Shaping a nanobody against a Burkholderiales cupin

The target was a cupin from Burkholderiales, possibly one domain of a larger protein. The site combined a helix bearing charged and hydrophobic side chains with a neighbouring strand.

Target sequence: MDIEAFKRKLIADGYLEIVEKTIEPNHVIDLHSHPYDVRALVLAGSATIACSGEAPRVYQAGDILEVEAGREHTEHYGPDGYSFLVGRRHRG

Starting nanobody: QVQLQESGGGLVQAGGSLRLSCAVSGSISNMEFMDWYRQAPGKQRELVASLSSSGSTEYADSVKGRFTITRDNAKNTVYLQMNSLKPEDTAVYYCHAISLRGGTIYRVQFYWGQGTQVTVSS

Structure prediction before any mutation:
């Protein structure tokens, strides 16, 4: 899925805040949650995301990550950093 | 602030052609997508053609090969060239734009025109 197709799908599905992020190599984000749904396309690098109650999963370029509002998770970013395009969907 | 105004609609015989125009009062370069939708009486509004900021296009299957979406950045105008028109193309045609506004976080904004009637007689 190319970036424009991904943006079109995000918007169609109600993800109306869009963020481009780059994360430094080996960054770690401890257990947390956010009040909005996240859908993200990985552009480069890798991350291991572990949602509560599920096995950790590795995400690489081309993968799509989804984390629902309130879902607790950790993030461990790989040695090549991480770049992604993130849509946020607020429950309302 | 941003306004979209369609023109070029009218009555045309089947097999004929029309060109719709959508004038944008703001900068067209700020639009991630420029689209044409149509709505026939008693039916849901449907996407007809889409043009992305990179120039990629998509068309509904029912209009492929007959309709072409283009833009003129100098005139802040988007066009829909409609060829080989059929009675089933009869509808109100709407210009639609999606912009991404902001710095670090882009907020999606939607804009709609008022619509222009296209009537294709047999």

Residues are numbered sequentially along each chain, without an antibody numbering scheme. Nothing here was measured: the structures were modelled, and every effect on binding was judged from how a prediction model rated the interface.

On the target, the helix presented E4, K7, R8 and I11, with D2 in a loop just before it, while the strand ran from L16 to V19. The nanobody's CDR1 and CDR2 loops faced the helix, and CDR3 lay along the strand and reached I11. Every mutation below was in the nanobody, and the residues it contacted belong to the target. The starting sequence served as the first working design.

The first variant combined S50V and S56K in CDR2, where S50 had hydrogen-bonded to R8 and S56 had grazed E4. Predicted binding was stronger, and this became the working design. V50 rested against R8, K56 formed a salt bridge with D2, and the nanobody's S53 gained a hydrogen bond to E4. The new charge pair and the packing against arginine could both have helped.

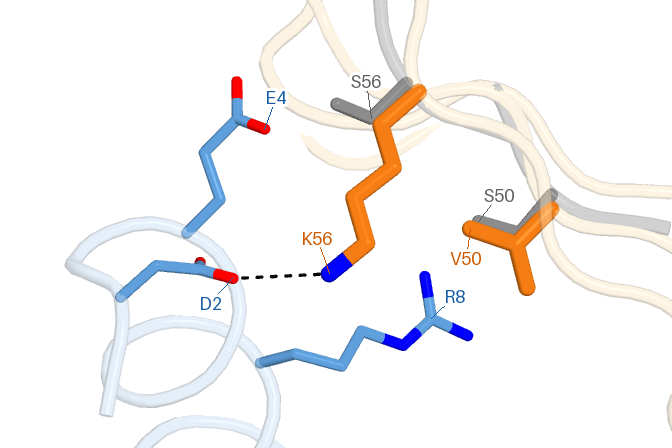
S50V and S56K near target D2, E4 and R8, with old side chains gray, new ones orange and target residues blue. Dashes in these pictures mark polar contacts in a single prediction; the text counts only contacts that most of the models share.

Next came D35A, at the CDR1 residue that formed a salt bridge with R8, and S54E, at a serine that hydrogen-bonded to E4 through both backbone and side chain. Predicted affinity was far lower, and the model could not place the nanobody reliably. Alanine removed a partner for R8 and glutamate put negative charge beside E4, so either could have been responsible.

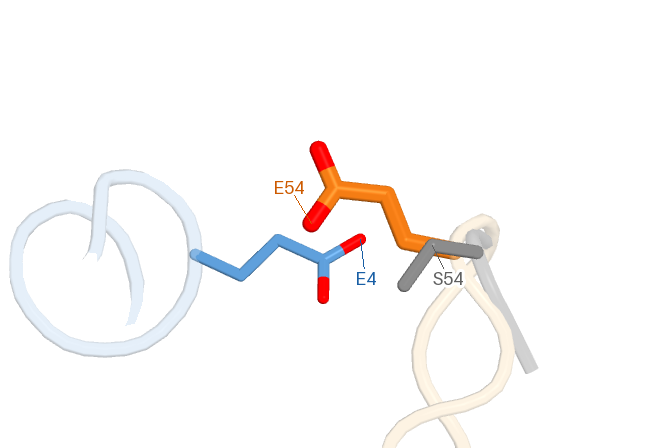
S54E beside target E4, laid onto the earlier design's pose.

S54N changed the same serine, while K56R replaced the lysine paired with D2. This variant was predicted to bind more weakly. R56 kept the salt bridge, but N54 merely leaned on E4, and the nanobody's S52 and S53 also lost their hydrogen bonds to it. That loss seemed the likelier cause.

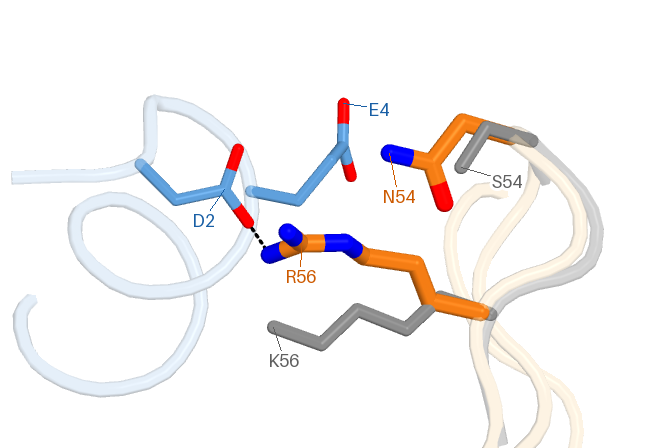
K56R and S54N with target D2 and E4.

S54H put a ring at that E4-binding position, alongside T104I in CDR3, where threonine had only brushed I18 and V19. Binding was predicted to be weaker. I104 remained peripheral. H54 still hydrogen-bonded to E4, but the backbone bond and the bond from S53 disappeared, suggesting that histidine fitted this turn less well.

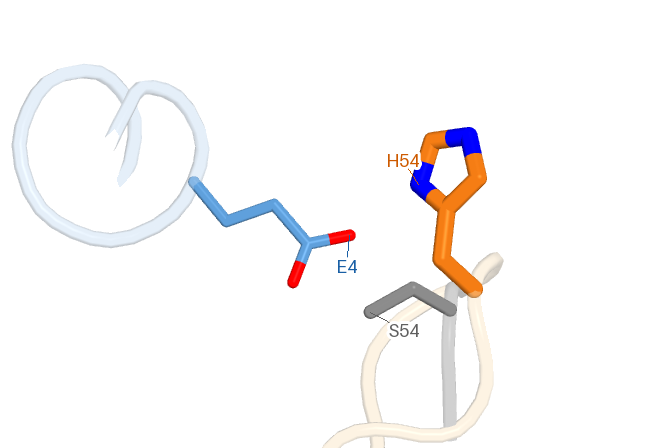
S54H beside target E4.

F33P and F110L replaced two aromatic rings, the first lying against R8 and the second against I11 and L16. Predicted affinity fell sharply, with no dependable binding arrangement. Both mutations reduced the surface available for packing, and proline may also have distorted CDR1.

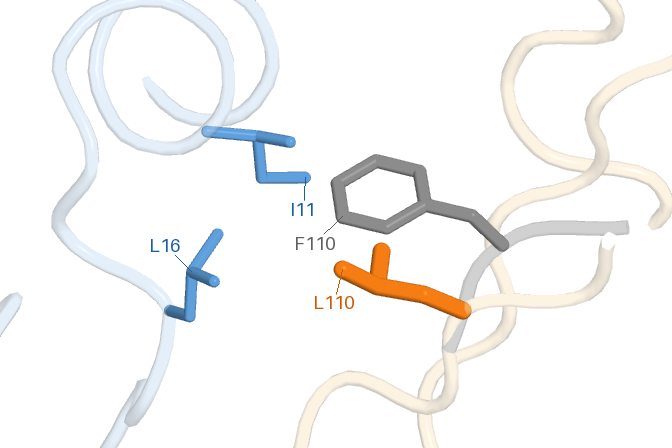
F110L with target I11 and L16.

In CDR3, I98V shortened a side chain touching I11, and R107S replaced the arginine that formed a salt bridge with E17. The pair gave weaker predicted binding. V98 hardly reached R8 and I11, S107 only skimmed L16, and S53 lost its bond to E4. Looser packing and the missing charge pair probably shared the blame.

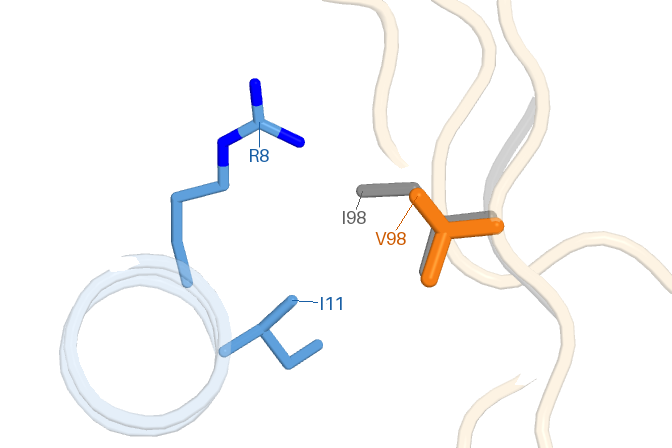
I98V with target R8 and I11.

D35E lengthened the acid paired with R8, while I98L moved the branch point of the side chain against I11. The variant was predicted to bind much more weakly, and its position on the target was uncertain. Since charge and hydrophobicity were preserved, exact shape probably mattered at one or both positions.

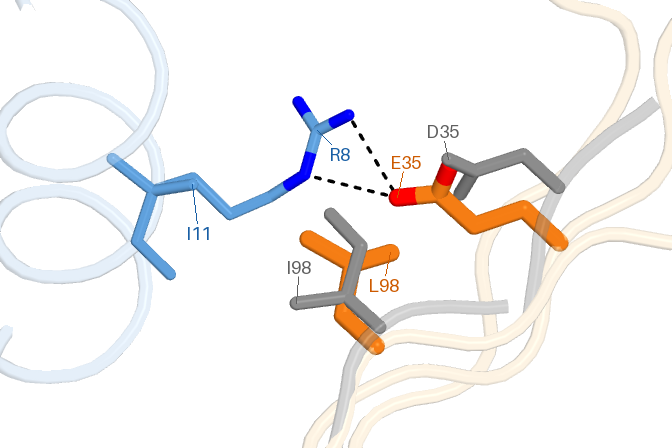
I98L and D35E with target R8 and I11.

D35P altered R8's salt-bridge partner again, this time with F110I at the ring covering I11 and L16. Predicted binding was far weaker, and no trustworthy complex emerged. Losing the acid, constraining the backbone with proline and shrinking the hydrophobic cover were all plausible causes.

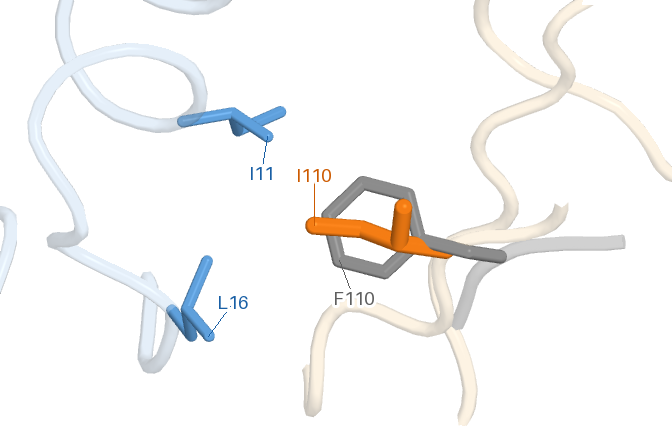
F110I with target I11 and L16.

S52A removed a hydroxyl bonded to E4, and L100Y enlarged a residue that lightly touched K7 and I18. Predicted affinity was much lower. Y100 did settle against K7, I11 and I18, and the nanobody's F33 and Y37 gained contacts with K7 and R8, respectively. However, A52 scarcely reached E4, S53 and the S54 backbone lost their bonds to it, and I98 left I11. The interface apparently shifted, giving up more than it gained.

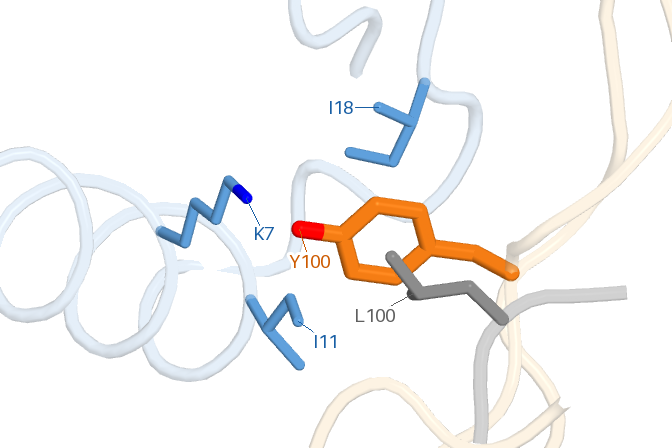
L100Y with target K7, I11 and I18.

D35Y placed a large ring where aspartate had met R8, and I105S replaced an isoleucine lying across E17 and V19. The model predicted much weaker binding and found no convincing placement. The variant had probably sacrificed both a salt bridge on the helix and packing on the strand.

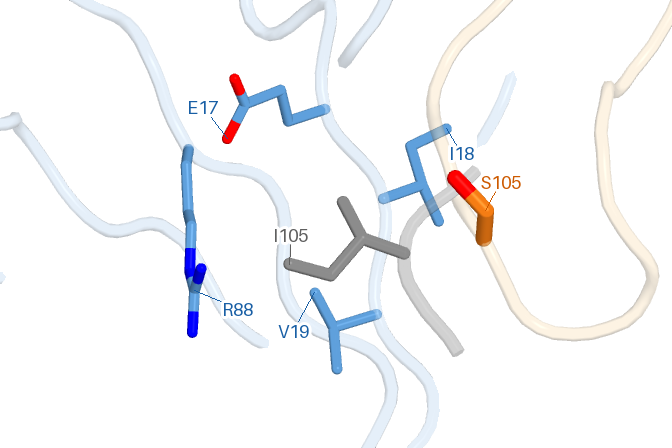
I105S near target E17, I18, V19 and R88, laid onto the earlier design's pose.

K56D reversed the charge facing D2. It came with Y106R, at a residue that lay against I18 and shared a backbone hydrogen bond with it. Predicted affinity dropped steeply, leaving the arrangement unresolved. Aspartate would be expected to repel D2, and arginine may have been a poor neighbour for hydrophobic I18 and nearby K7.

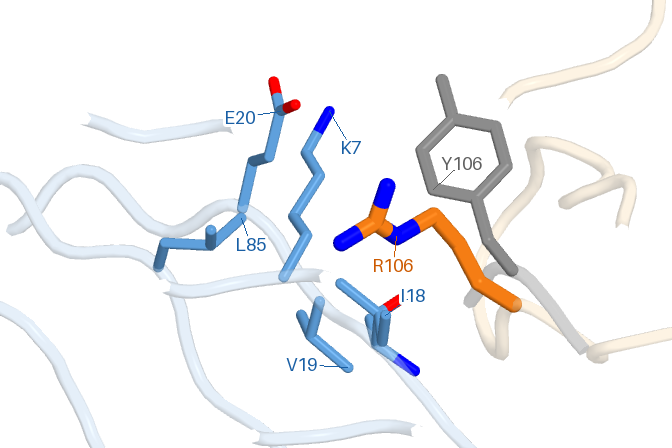
Y106R near target K7, I18, V19 and E20, laid onto the earlier design's pose.

S54T added a methyl group to the serine bonded to E4, while F110W enlarged the ring on I11 and L16. Together they were predicted to bind far more weakly. T54 kept both hydrogen bonds, although S53 lost its own, and W110 touched L16 but no longer I11. Poorer coverage of I11 may have contributed, but these modest changes did not fully explain so large a drop.

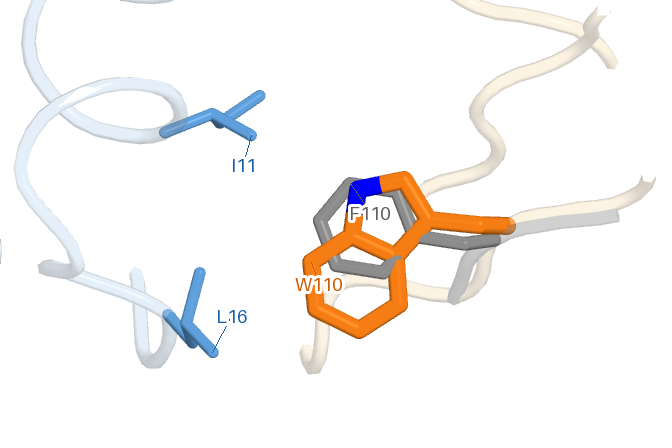
F110W with target I11 and L16.

F33E exchanged the ring against R8 for an acid, and R107N neutralised the partner of E17. Predicted binding was much weaker, without a reliable model of the complex. Glutamate might have paired with R8, but it also brought negative charge near E4, while asparagine could not maintain a salt bridge.

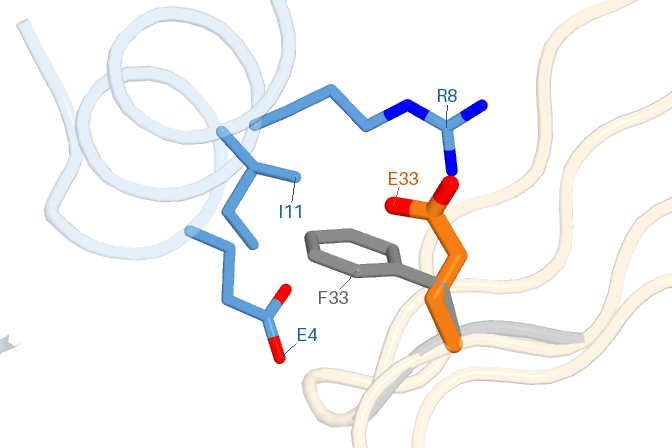
F33E near target E4, R8 and I11, laid onto the earlier design's pose.

V50Y enlarged the valine against R8, and I98N made the residue against I11 polar. Affinity was predicted to be far lower, and the docking was again uncertain. Tyrosine may have crowded R8, while asparagine was probably ill suited to a hydrophobic contact.

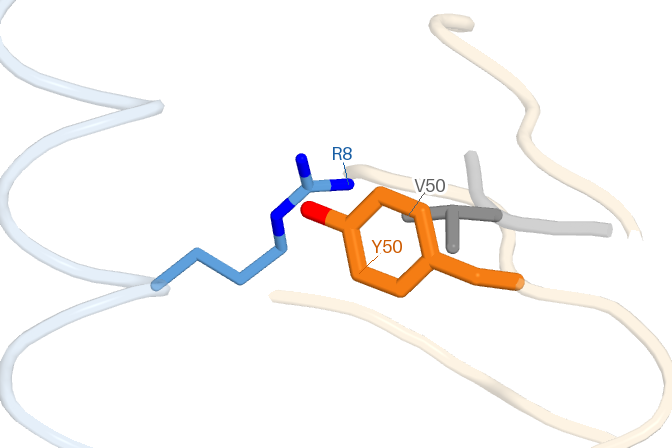
V50Y beside target R8.

S53K replaced a serine hydrogen-bonded to E4. With it came V108P, where valine touched I11, L16 and I18 and formed a backbone hydrogen bond with L16. This variant was predicted to bind more tightly and became the working design. K53 bonded to E4 through its backbone, and the nanobody's F33 and S52 gained packing against E4. P108 still touched I11 and L16, but the I18 contact and the backbone bond were gone, and F110 slipped off L16. A closer fit around E4 may have outweighed those losses, though neither mutation was tested alone.

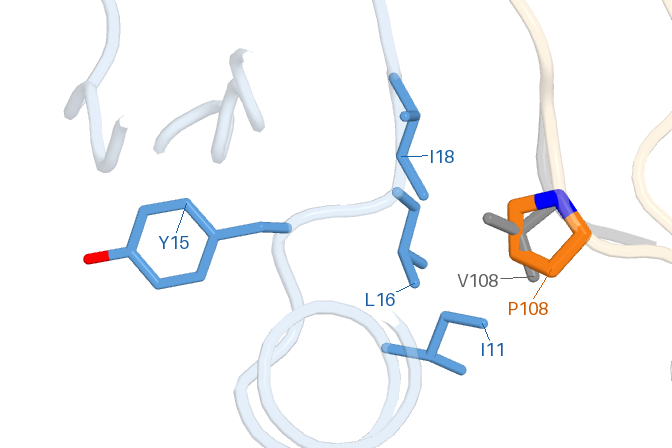
V108P with target I11, Y15, L16 and I18.

D35Y returned at the acid paired with R8, now with I105M at the isoleucine on E17 and V19. Predicted affinity was far lower, with no credible placement. Methionine kept position 105 hydrophobic, so suspicion fell on the loss of D35, common to several much weaker variants, although it was never isolated.

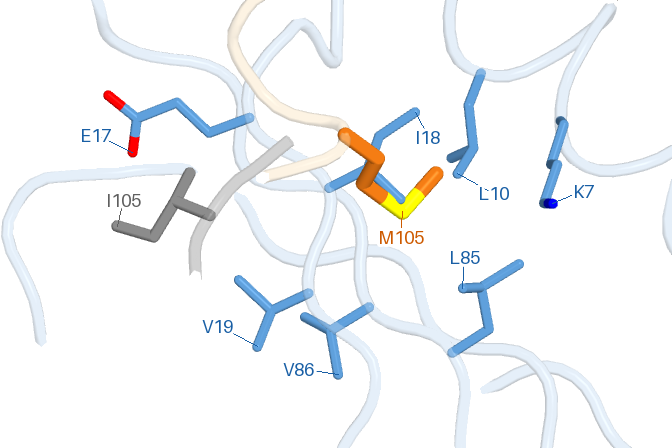
I105M near target E17, I18 and V19, laid onto the earlier design's pose.

Y106L changed the tyrosine that lay against I18 and bonded to its backbone, while P108V restored valine against I11 and L16. Predicted binding was stronger, and both mutations were kept. L106 preserved both interactions with I18, V108 recovered the backbone bond to L16, and F110 touched L16 again. The nanobody's E32 also moved away from the like charge of E4, while S52 and R107 lost some packing. Valine has the backbone NH that proline lacks, which probably helped, though leucine may have contributed too.

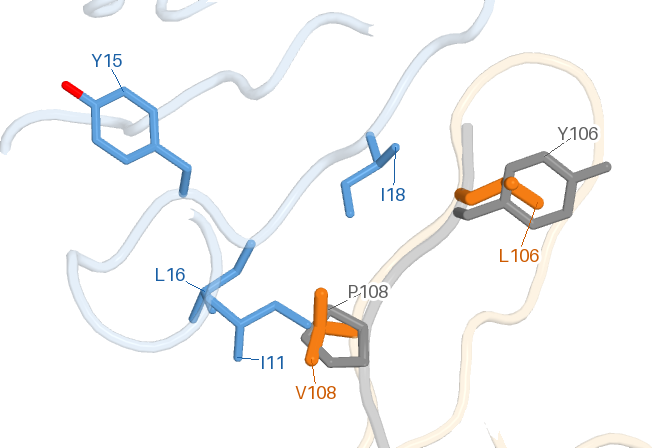
P108V and Y106L with target I11, Y15, L16 and I18.

That variant was the best overall. It differed from the start by S50V, S53K, S56K and Y106L, had a confidently modelled interface, and was predicted to bind far more tightly.

Final nanobody: QVQLQESGGGLVQAGGSLRLSCAVSGSISNMEFMDWYRQAPGKQRELVAVLSKSGKTEYADSVKGRFTITRDNAKNTVYLQMNSLKPEDTAVYYCHAISLRGGTILRVQFYWGQGTQVTVSS

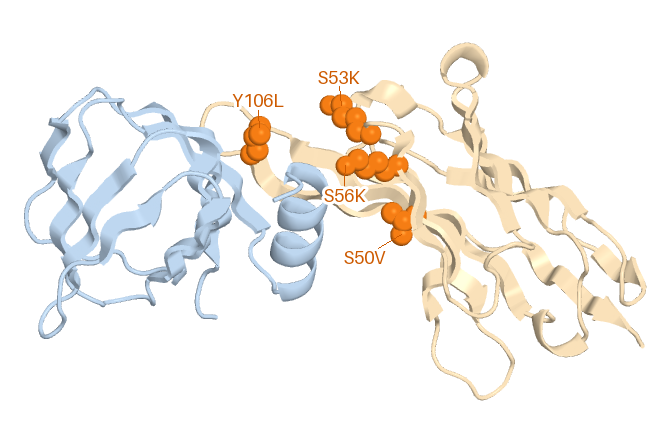
The final complex, with the target pale blue, the nanobody pale orange and side chains that differ from the start as orange spheres.

Because mutations came in pairs, individual preferences remain inferences. On the target's helix, the predictions favored surrounding R8 with the nanobody's short acid D35, aromatic F33 and compact V50, and meeting E4 with the small hydroxyl side chains of S52 and S54. They also favored opposite charges across the interface, with nanobody K56 facing D2, E32 facing K7 and R107 facing E17. Lysine at nanobody position 53 featured in the best designs, though it made no clear contact in the final model.

Toward the target's I11 and strand, the predictions favored well-fitted hydrophobic residues in CDR3: I98, V108 and F110 over the I11 and L16 patch, L100 and L106 against I18, and I105 across E17 and V19, with backbone hydrogen bonds from positions 106 and 108. They argued against replacing D35, enlarging S54, placing acids beside the target's D2 or E4, making the hydrophobic contacts polar, or reshaping I98 and F110, even conservatively.